A tyrosine sits in a loop just ahead of a helix on the target, a fungal UBC core domain-containing protein. The starting design, a 94-residue minibinder, covers this ring and extends along the helix. All structures and binding outcomes here are computed, and none is measured.

Target: MATQAISKELRLILQAQSNPKAQLGFLVDAAKLRSVYQWVVHMRDFDPALPLSKDMRDRGVTNIDLEVRFSGDFPHVPPYIRVIRPRLLRFIHGGGGHVTAGGSICMDLLTLGNANDRGWSSIYRMDAVLLQIKLALSSTDPRPARLDSARWNVEYTPREGMEAFIRVANDHGWRVPNGFREMFSK

Starting binder: SQNSPFYKKLKKVYSSYPRSSDPIQNYFFRVLILPLLIGTKSMLQIFLKQVKSYGKKHNPKLKKLAEKLIEIAKKPWTEETKKEIFDKFEKFLQ

Predicted structure:
Amino acid sequence: MATQAISKELRLILQAQSNPKAQLGFLVDAAKLRSVYQWVVHMRDFDPALPLSKDMRDRGVTNIDLEVRFSGDFPHVPPYIRVIRPRLLRFIHGGGGHVTAGGSICMDLLTLGNANDRGWSSIYRMDAVLLQIKLALSSTDPRPARLDSARWNVEYTPREGMEAFIRVANDHGWRVPNGFREMFSK
Amino acid sequence: SQNSPFYKKLKKVYSSYPRSSDPIQNYFFRVLILPLLIGTKSMLQIFLKQVKSYGKKHNPKLKKLAEKLIEIAKKPWTEETKKEIFDKFEKFLQ
């Protein structure tokens, strides 16, 4: 049952991050939890040598904030994950970090797969998934994320994230999960 | 390929319960498996730097492990390299 599975993942993460020495690389914001089905995650402690880290320091940005939305079919269907803030430089303008133009996280592990037998697996644990996303934001293959020079302080909206995800899924032949649009109307 | 005995072991071990009394070590080991299964060399290198940084502050033995794994991660991104990294981390926990 999705609520039990999601709650198990959340308890594991909250227990780990309660350790004052913990450096998980992210923090699930317990104060912003209104439902176990929607998390706000602060990605932090990026390698200071990264250009992304310089972009962030120059603008006083300490976190890259993500929204994680779970469906009633979790863990059999991946959560939807998007950047809330800061706005990132688009790939066509020299950005990267596996983020679409609308802020959705674009990684095979968050998809229902394609002909290449890749995609989400019900055995994936959320603490590992979250760190994998942080690593992808930092990855030089092909390029790490960068802040949008003009619009970094303009948040992504849920609508622009949803529409970018659907477009990318269609372009790659990925299935869009049942009830995906409903996740945003509630 | 992802059908080899090594990758099948990674998938099985990923679902296993804690191997250490230290929950942070268990976290790092669980997280390691995803870069080895589906990640890139670059992602693993970044992850290992995070483990080293944590070890520098909190656990000198873990720092030394991370330093060894960072050197191994410079090798070609092959199943043998991934197995070497996995085996050394697993042995460290046990």

Mutations are always in the binder, and each round builds on the best design so far.

## Round 1

Problem: Y17 hydrogen-bonds to target K8, Y27 contacts target L24 and D127, and I46 rests on target L135 and S138. What does Y17E/Y27L/I46K do?

Solution: The predicted effect is negative, and the starting design stays. No reliable bound structure emerges. A charge beside nonpolar L135 may be costly, but no mutation is isolated.

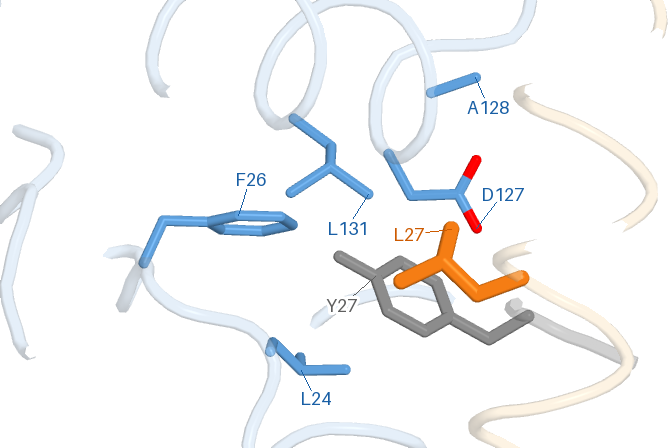
Y27L near target L24, D127 and L131, with the old side chain gray, the new one orange and target residues blue. Throughout, dashed lines are the polar contacts of just the one model drawn; only those that persist from model to model count as bonds in the text.

## Round 2

Problem: F28 has no lasting target contact, while L34 lies against target Y124, the loop tyrosine, and A128. How does F28L/L34T fare?

Solution: Predicted affinity falls sharply, and the pair is dropped. The model cannot place the binder confidently. Small, polar threonine probably covers this patch poorly, though F28L may contribute.

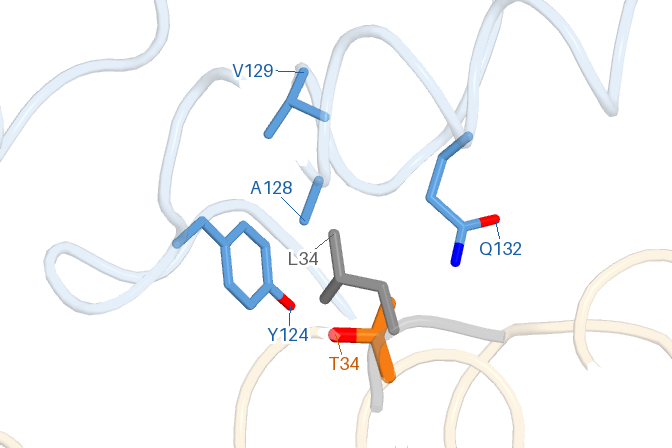
L34T with target Y124, A128, V129 and Q132.

## Round 3

Problem: Q2, N3 and Y7, near the binder's N-terminus, make no consistent target contact. What follows from Q2K/N3F/Y7E?

Solution: This is expected to be a stronger binder, and it becomes the best design so far. E7 forms a salt bridge with target R118, F3 lies against that arginine, and K2 grazes it. Arginine offers both charge and a flat packing surface, which plausibly explains their joint gain.

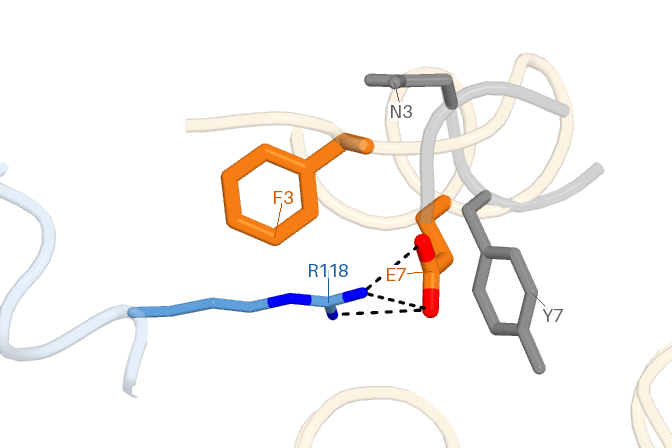
N3F and Y7E beside target R118.

## Round 4

Problem: T40, in a binder loop, hydrogen-bonds to target D141. What happens with T40N?

Solution: The design is predicted to bind much worse, so T40 stays. No dependable binding arrangement is found. Asparagine can also donate hydrogen bonds, so the reach and shape of threonine likely matter.

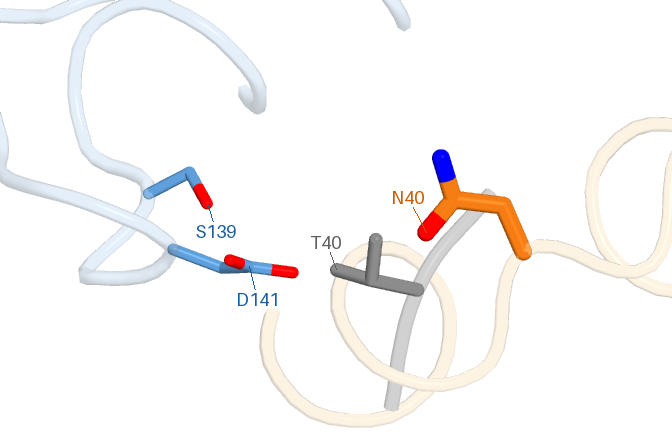
T40N with target S139 and D141.

## Round 5

Problem: S15 has no regular target partner. Y27 touches target L24 and D127 and hydrogen-bonds to the L24 backbone. What does S15A/Y27L bring?

Solution: Predicted affinity rises greatly, and both mutations are kept. A15 packs against target I123, while L27 retains only D127. Alanine suits a helix and a nonpolar neighbor, but the credit cannot be divided. Y27L's presence here points suspicion for round 1 toward Y17E or I46K.

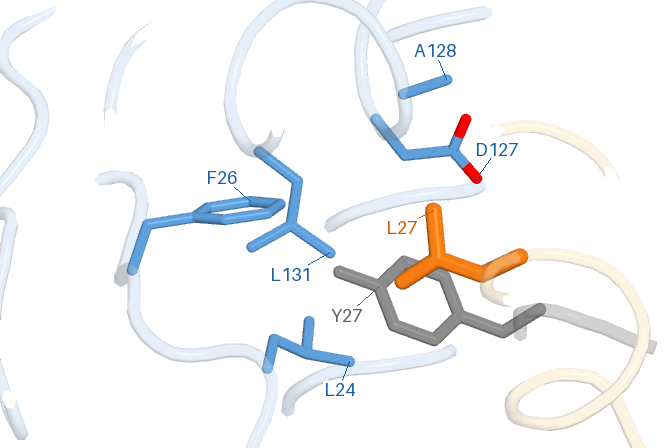
Y27L with target L24, F26, D127, A128 and L131.

## Round 6

Problem: K11 and Y14 lean on target I123, and Y14 also meets target Y124 and the R125 backbone. K57 skims target Q23. Where does K11V/Y14W/K57H lead?

Solution: The predicted effect is strongly negative, and the set is discarded. V11 keeps I123, W14 spans I123 to R125 plus A128 without the hydrogen bond, and H57 disengages. The binder's N-terminus also loses contacts, so the bulkier ring may shift helix 1.

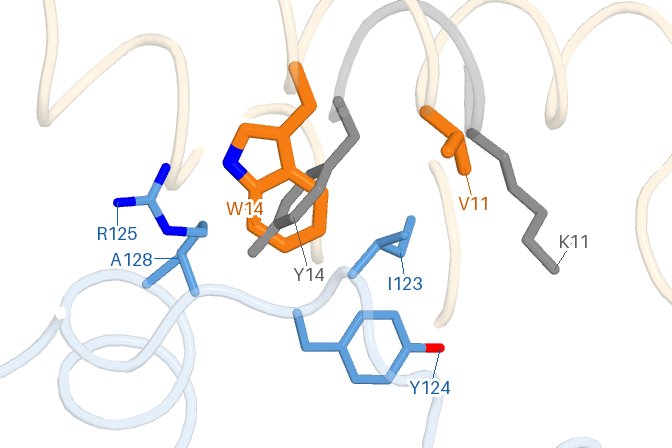
Y14W and K11V with target I123, Y124, R125 and A128.

## Round 7

Problem: I38, on helix 2, touches target L109, R118 and Y124. What is the effect of I38F?

Solution: The design is predicted to bind better, and F38 is carried forward. The ring packs against target L109, G119 and Y124, probably filling this largely nonpolar spot more fully. Binder T40 and S42 also gain hydrogen bonds to target S139 and D141, respectively.

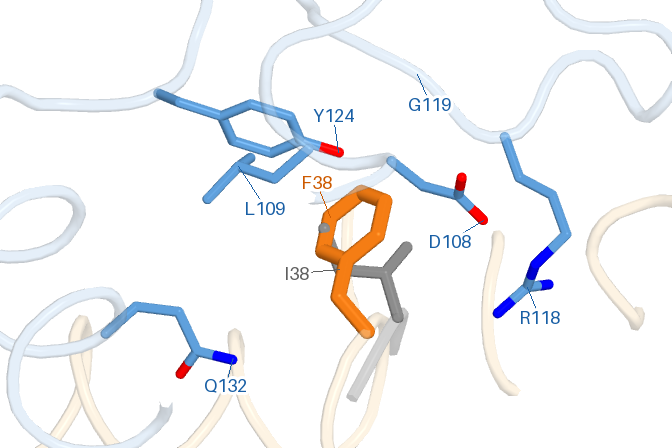
I38F among target D108, L109, R118, G119, Y124 and Q132.

## Round 8

Problem: L34 contacts target Y124, A128, V129 and Q132. K49 pairs with target D47, and Y54 brushes target K21. How does L34V/K49N/Y54F compare?

Solution: A much weaker binder is expected, so none is kept. V34 reaches only Q132, N49 loses the salt bridge, and F54 remains marginal. Lost packing and lost charge pairing are both plausible causes.

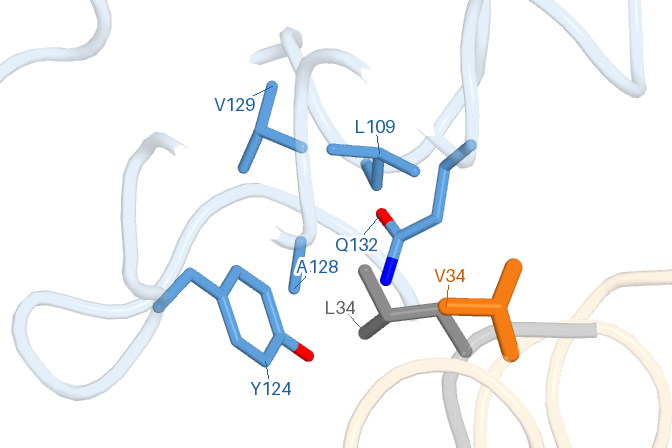
L34V with target L109, Y124, A128, V129 and Q132.

## Round 9

Problem: P35, within helix 2, rests against target Q132. What does P35T change?

Solution: Predicted affinity rises, giving a new best design so far. T35 hydrogen-bonds to Q132 through both side chain and backbone. The glutamine amide likely favors a polar partner, and replacing proline may also relax the helix.

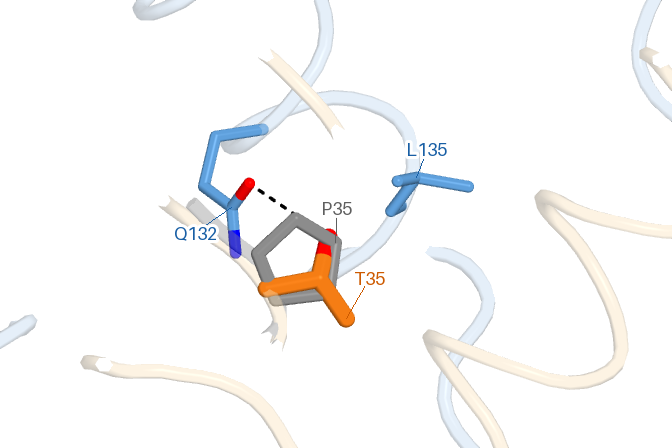
P35T beside target Q132 and L135.

## Round 10

Problem: Y14 contacts target I123, Y124 and R125, L27 meets target D127, A128 and L131, and Y54 grazes target K21. What comes of Y14R/L27M/Y54H?

Solution: Predicted affinity is about level, and the set is not adopted. R14 loses its partners, M27 touches target L24 and D127, and H54 stays peripheral. New contacts from binder S16 and Q50 may compensate, so Y14 seems not to be indispensable.

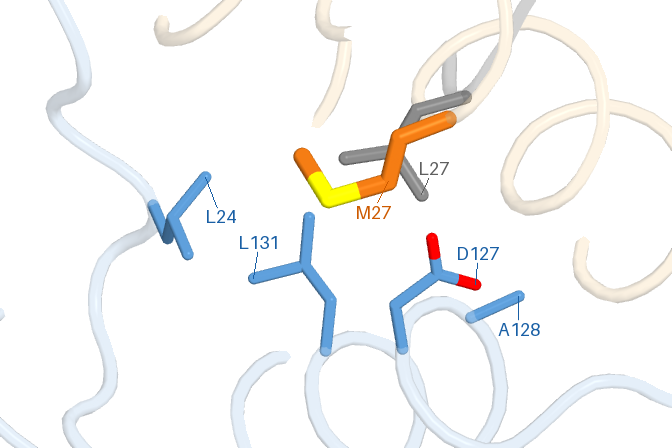
L27M with target L24, D127, A128 and L131.

## Round 11

Problem: K2 skims target N116 and R118, I46 packs against target L50, L135 and S138, and Q50 just reaches L135. What does K2Q/I46L/Q50E do?

Solution: The predicted effect is neutral, so the best design so far stands. L46 keeps only S138, Q2 stays marginal, and E50 brushes target D45 and K134. Position 46 apparently tolerates another aliphatic shape.

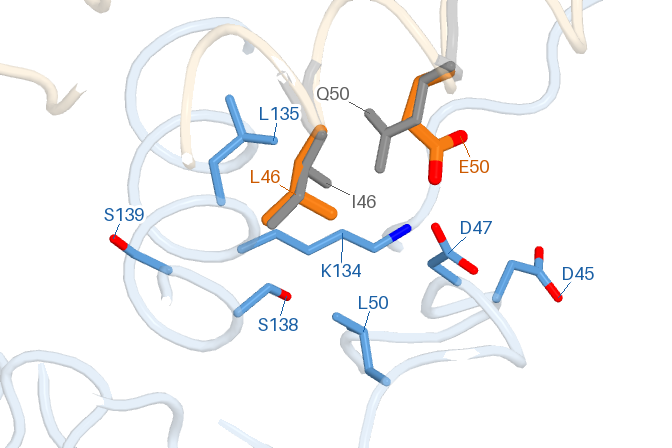
I46L and Q50E near target D47, L50, K134, L135 and S138.

## Round 12

Problem: Y54, on helix 3, has only a glancing contact with target K21. What results from Y54E?

Solution: The design is predicted to bind about as well, and Y54 stays. E54 finds no stable partner, not even the lysine. This position probably contributes little.

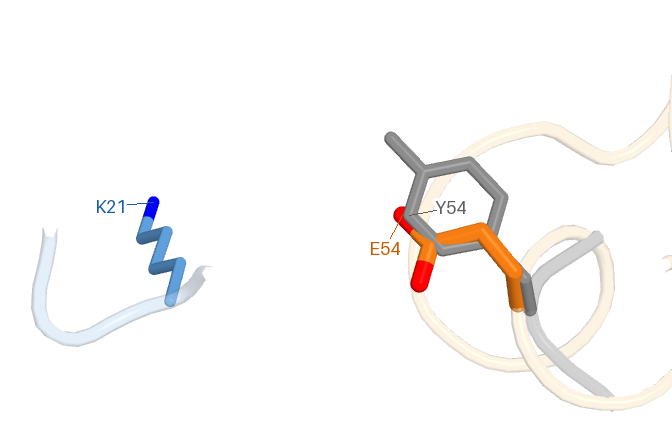
Y54E near target K21.

## Round 13

Problem: Y14 covers target I123 and Y124, L34 nestles among target L109, Y124, A128, V129 and Q132, and S42 hydrogen-bonds to target S139, T140 and D141. How does Y14G/L34W/S42Y fare?

Solution: Predicted affinity falls steeply, and the set is dropped. G14 loses contact, W34 gives up L109 and V129, and Y42 merely rests on D141. The large rings probably fit poorly where leucine and serine sat, though glycine could also loosen helix 1.

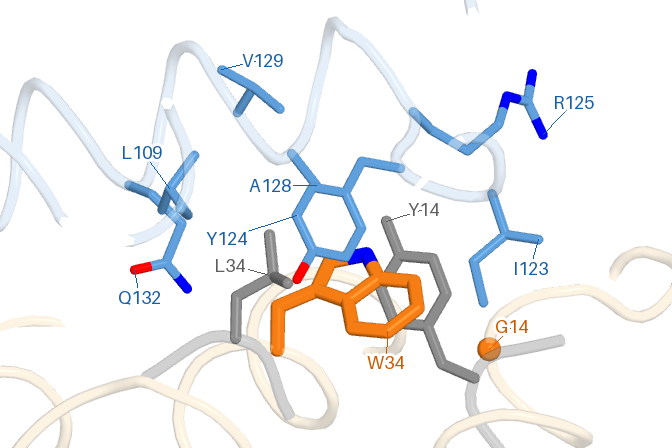
L34W and Y14G with target L109, I123, Y124, A128 and Q132.

## Round 14

Problem: S1 lightly touches target N116, D117 and R118, and A15 sits against target I123. What follows from S1A/A15G?

Solution: Little change in affinity is predicted, and neither is kept. A1 makes a backbone hydrogen bond with R118, while G15 only skims I123. These effects may cancel, or both may be minor.

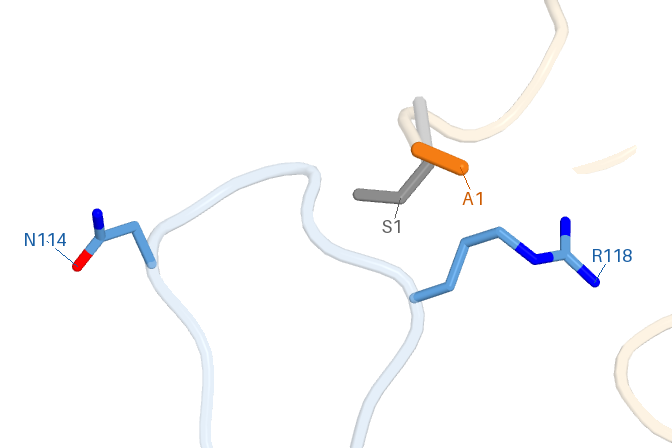
S1A with target N114 and R118.

## Round 15

Problem: F3 lies against target D117 and R118 and shares a backbone hydrogen bond with target N116. What happens with F3V?

Solution: A comparable binder is expected, so F3 remains. V3 packs against N116 and D117, and binder K2 gains a backbone hydrogen bond to R118. An aromatic ring seems unnecessary here.

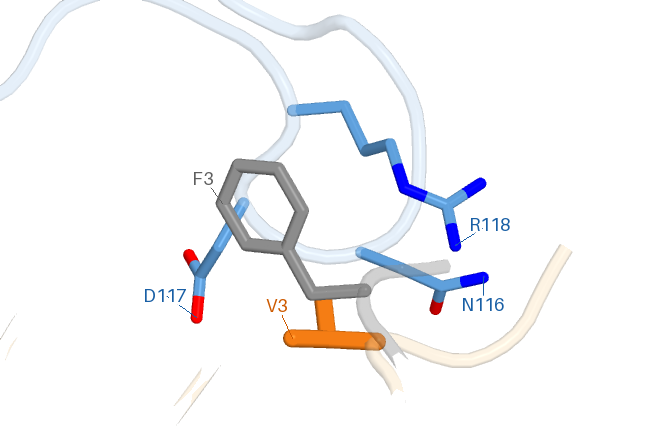
F3V with target N116, D117 and R118.

## Round 16

Problem: K2 grazes target N116 and R118, T35 hydrogen-bonds to target Q132, and Q50 skims target L135. What does K2Y/T35H/Q50L yield?

Solution: The design is predicted to bind far worse and is set aside. Y2 and L50 make only faint contacts. H35 still bonds to Q132, but not through its backbone, and reaches L135. Binder T40 and S42 lose their bonds to target S139, so histidine's bulk may displace that loop, though it is not tested alone.

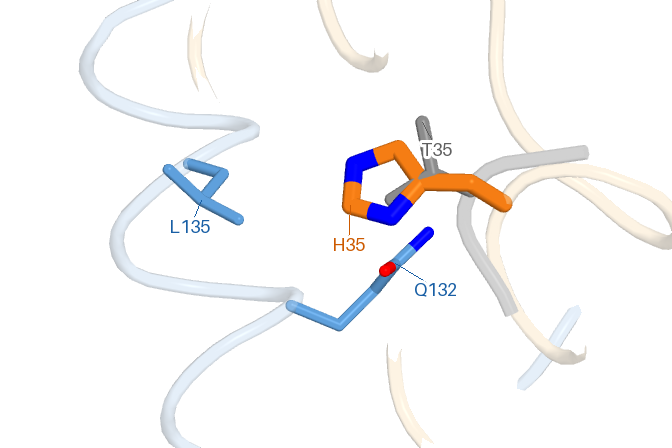
T35H beside target Q132 and L135.

## What the target wants

The overall best is the round 9 design, carrying Q2K/N3F/Y7E/S15A/Y27L/P35T/I38F. It is predicted to bind far better than the start, with a confidently modelled interface.

Final binder: SKFSPFEKKLKKVYASYPRSSDPIQNLFFRVLILTLLFGTKSMLQIFLKQVKSYGKKHNPKLKKLAEKLIEIAKKPWTEETKKEIFDKFEKFLQ

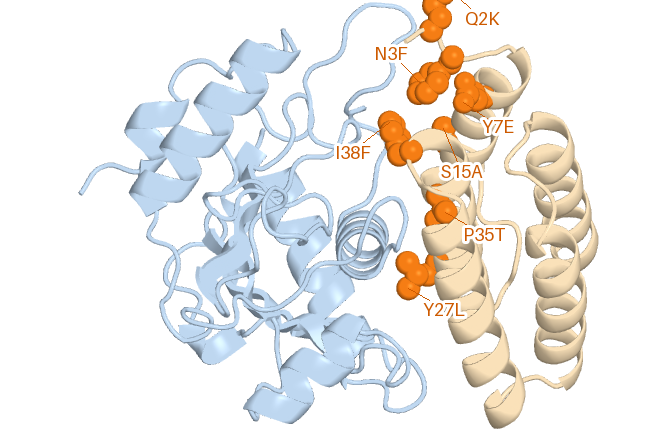
The final complex, with the target pale blue, the binder pale orange and side chains that differ from the start as orange spheres.

The predictions favor a nonpolar face on binder helix 2: L27 and V31 against target A128 and L131, and L34 and F38 against target L109 and Y124. Binder M43, I46 and F47 continue this cover over target L135.

They also favor small hydroxyl side chains, with binder T35 at target Q132, and binder T40 and S42 at the target's S139 to D141 loop. Binder E7, R30 and K49 supply opposite charges to target R118, D127 and D47, although none is tested alone. Binder positions 3 and 54 appear tolerant.

The clearest thing to avoid is asparagine at binder position 40. Resizing L34, or placing rings at 35 or 42, also accompanies large predicted losses, though always alongside other mutations.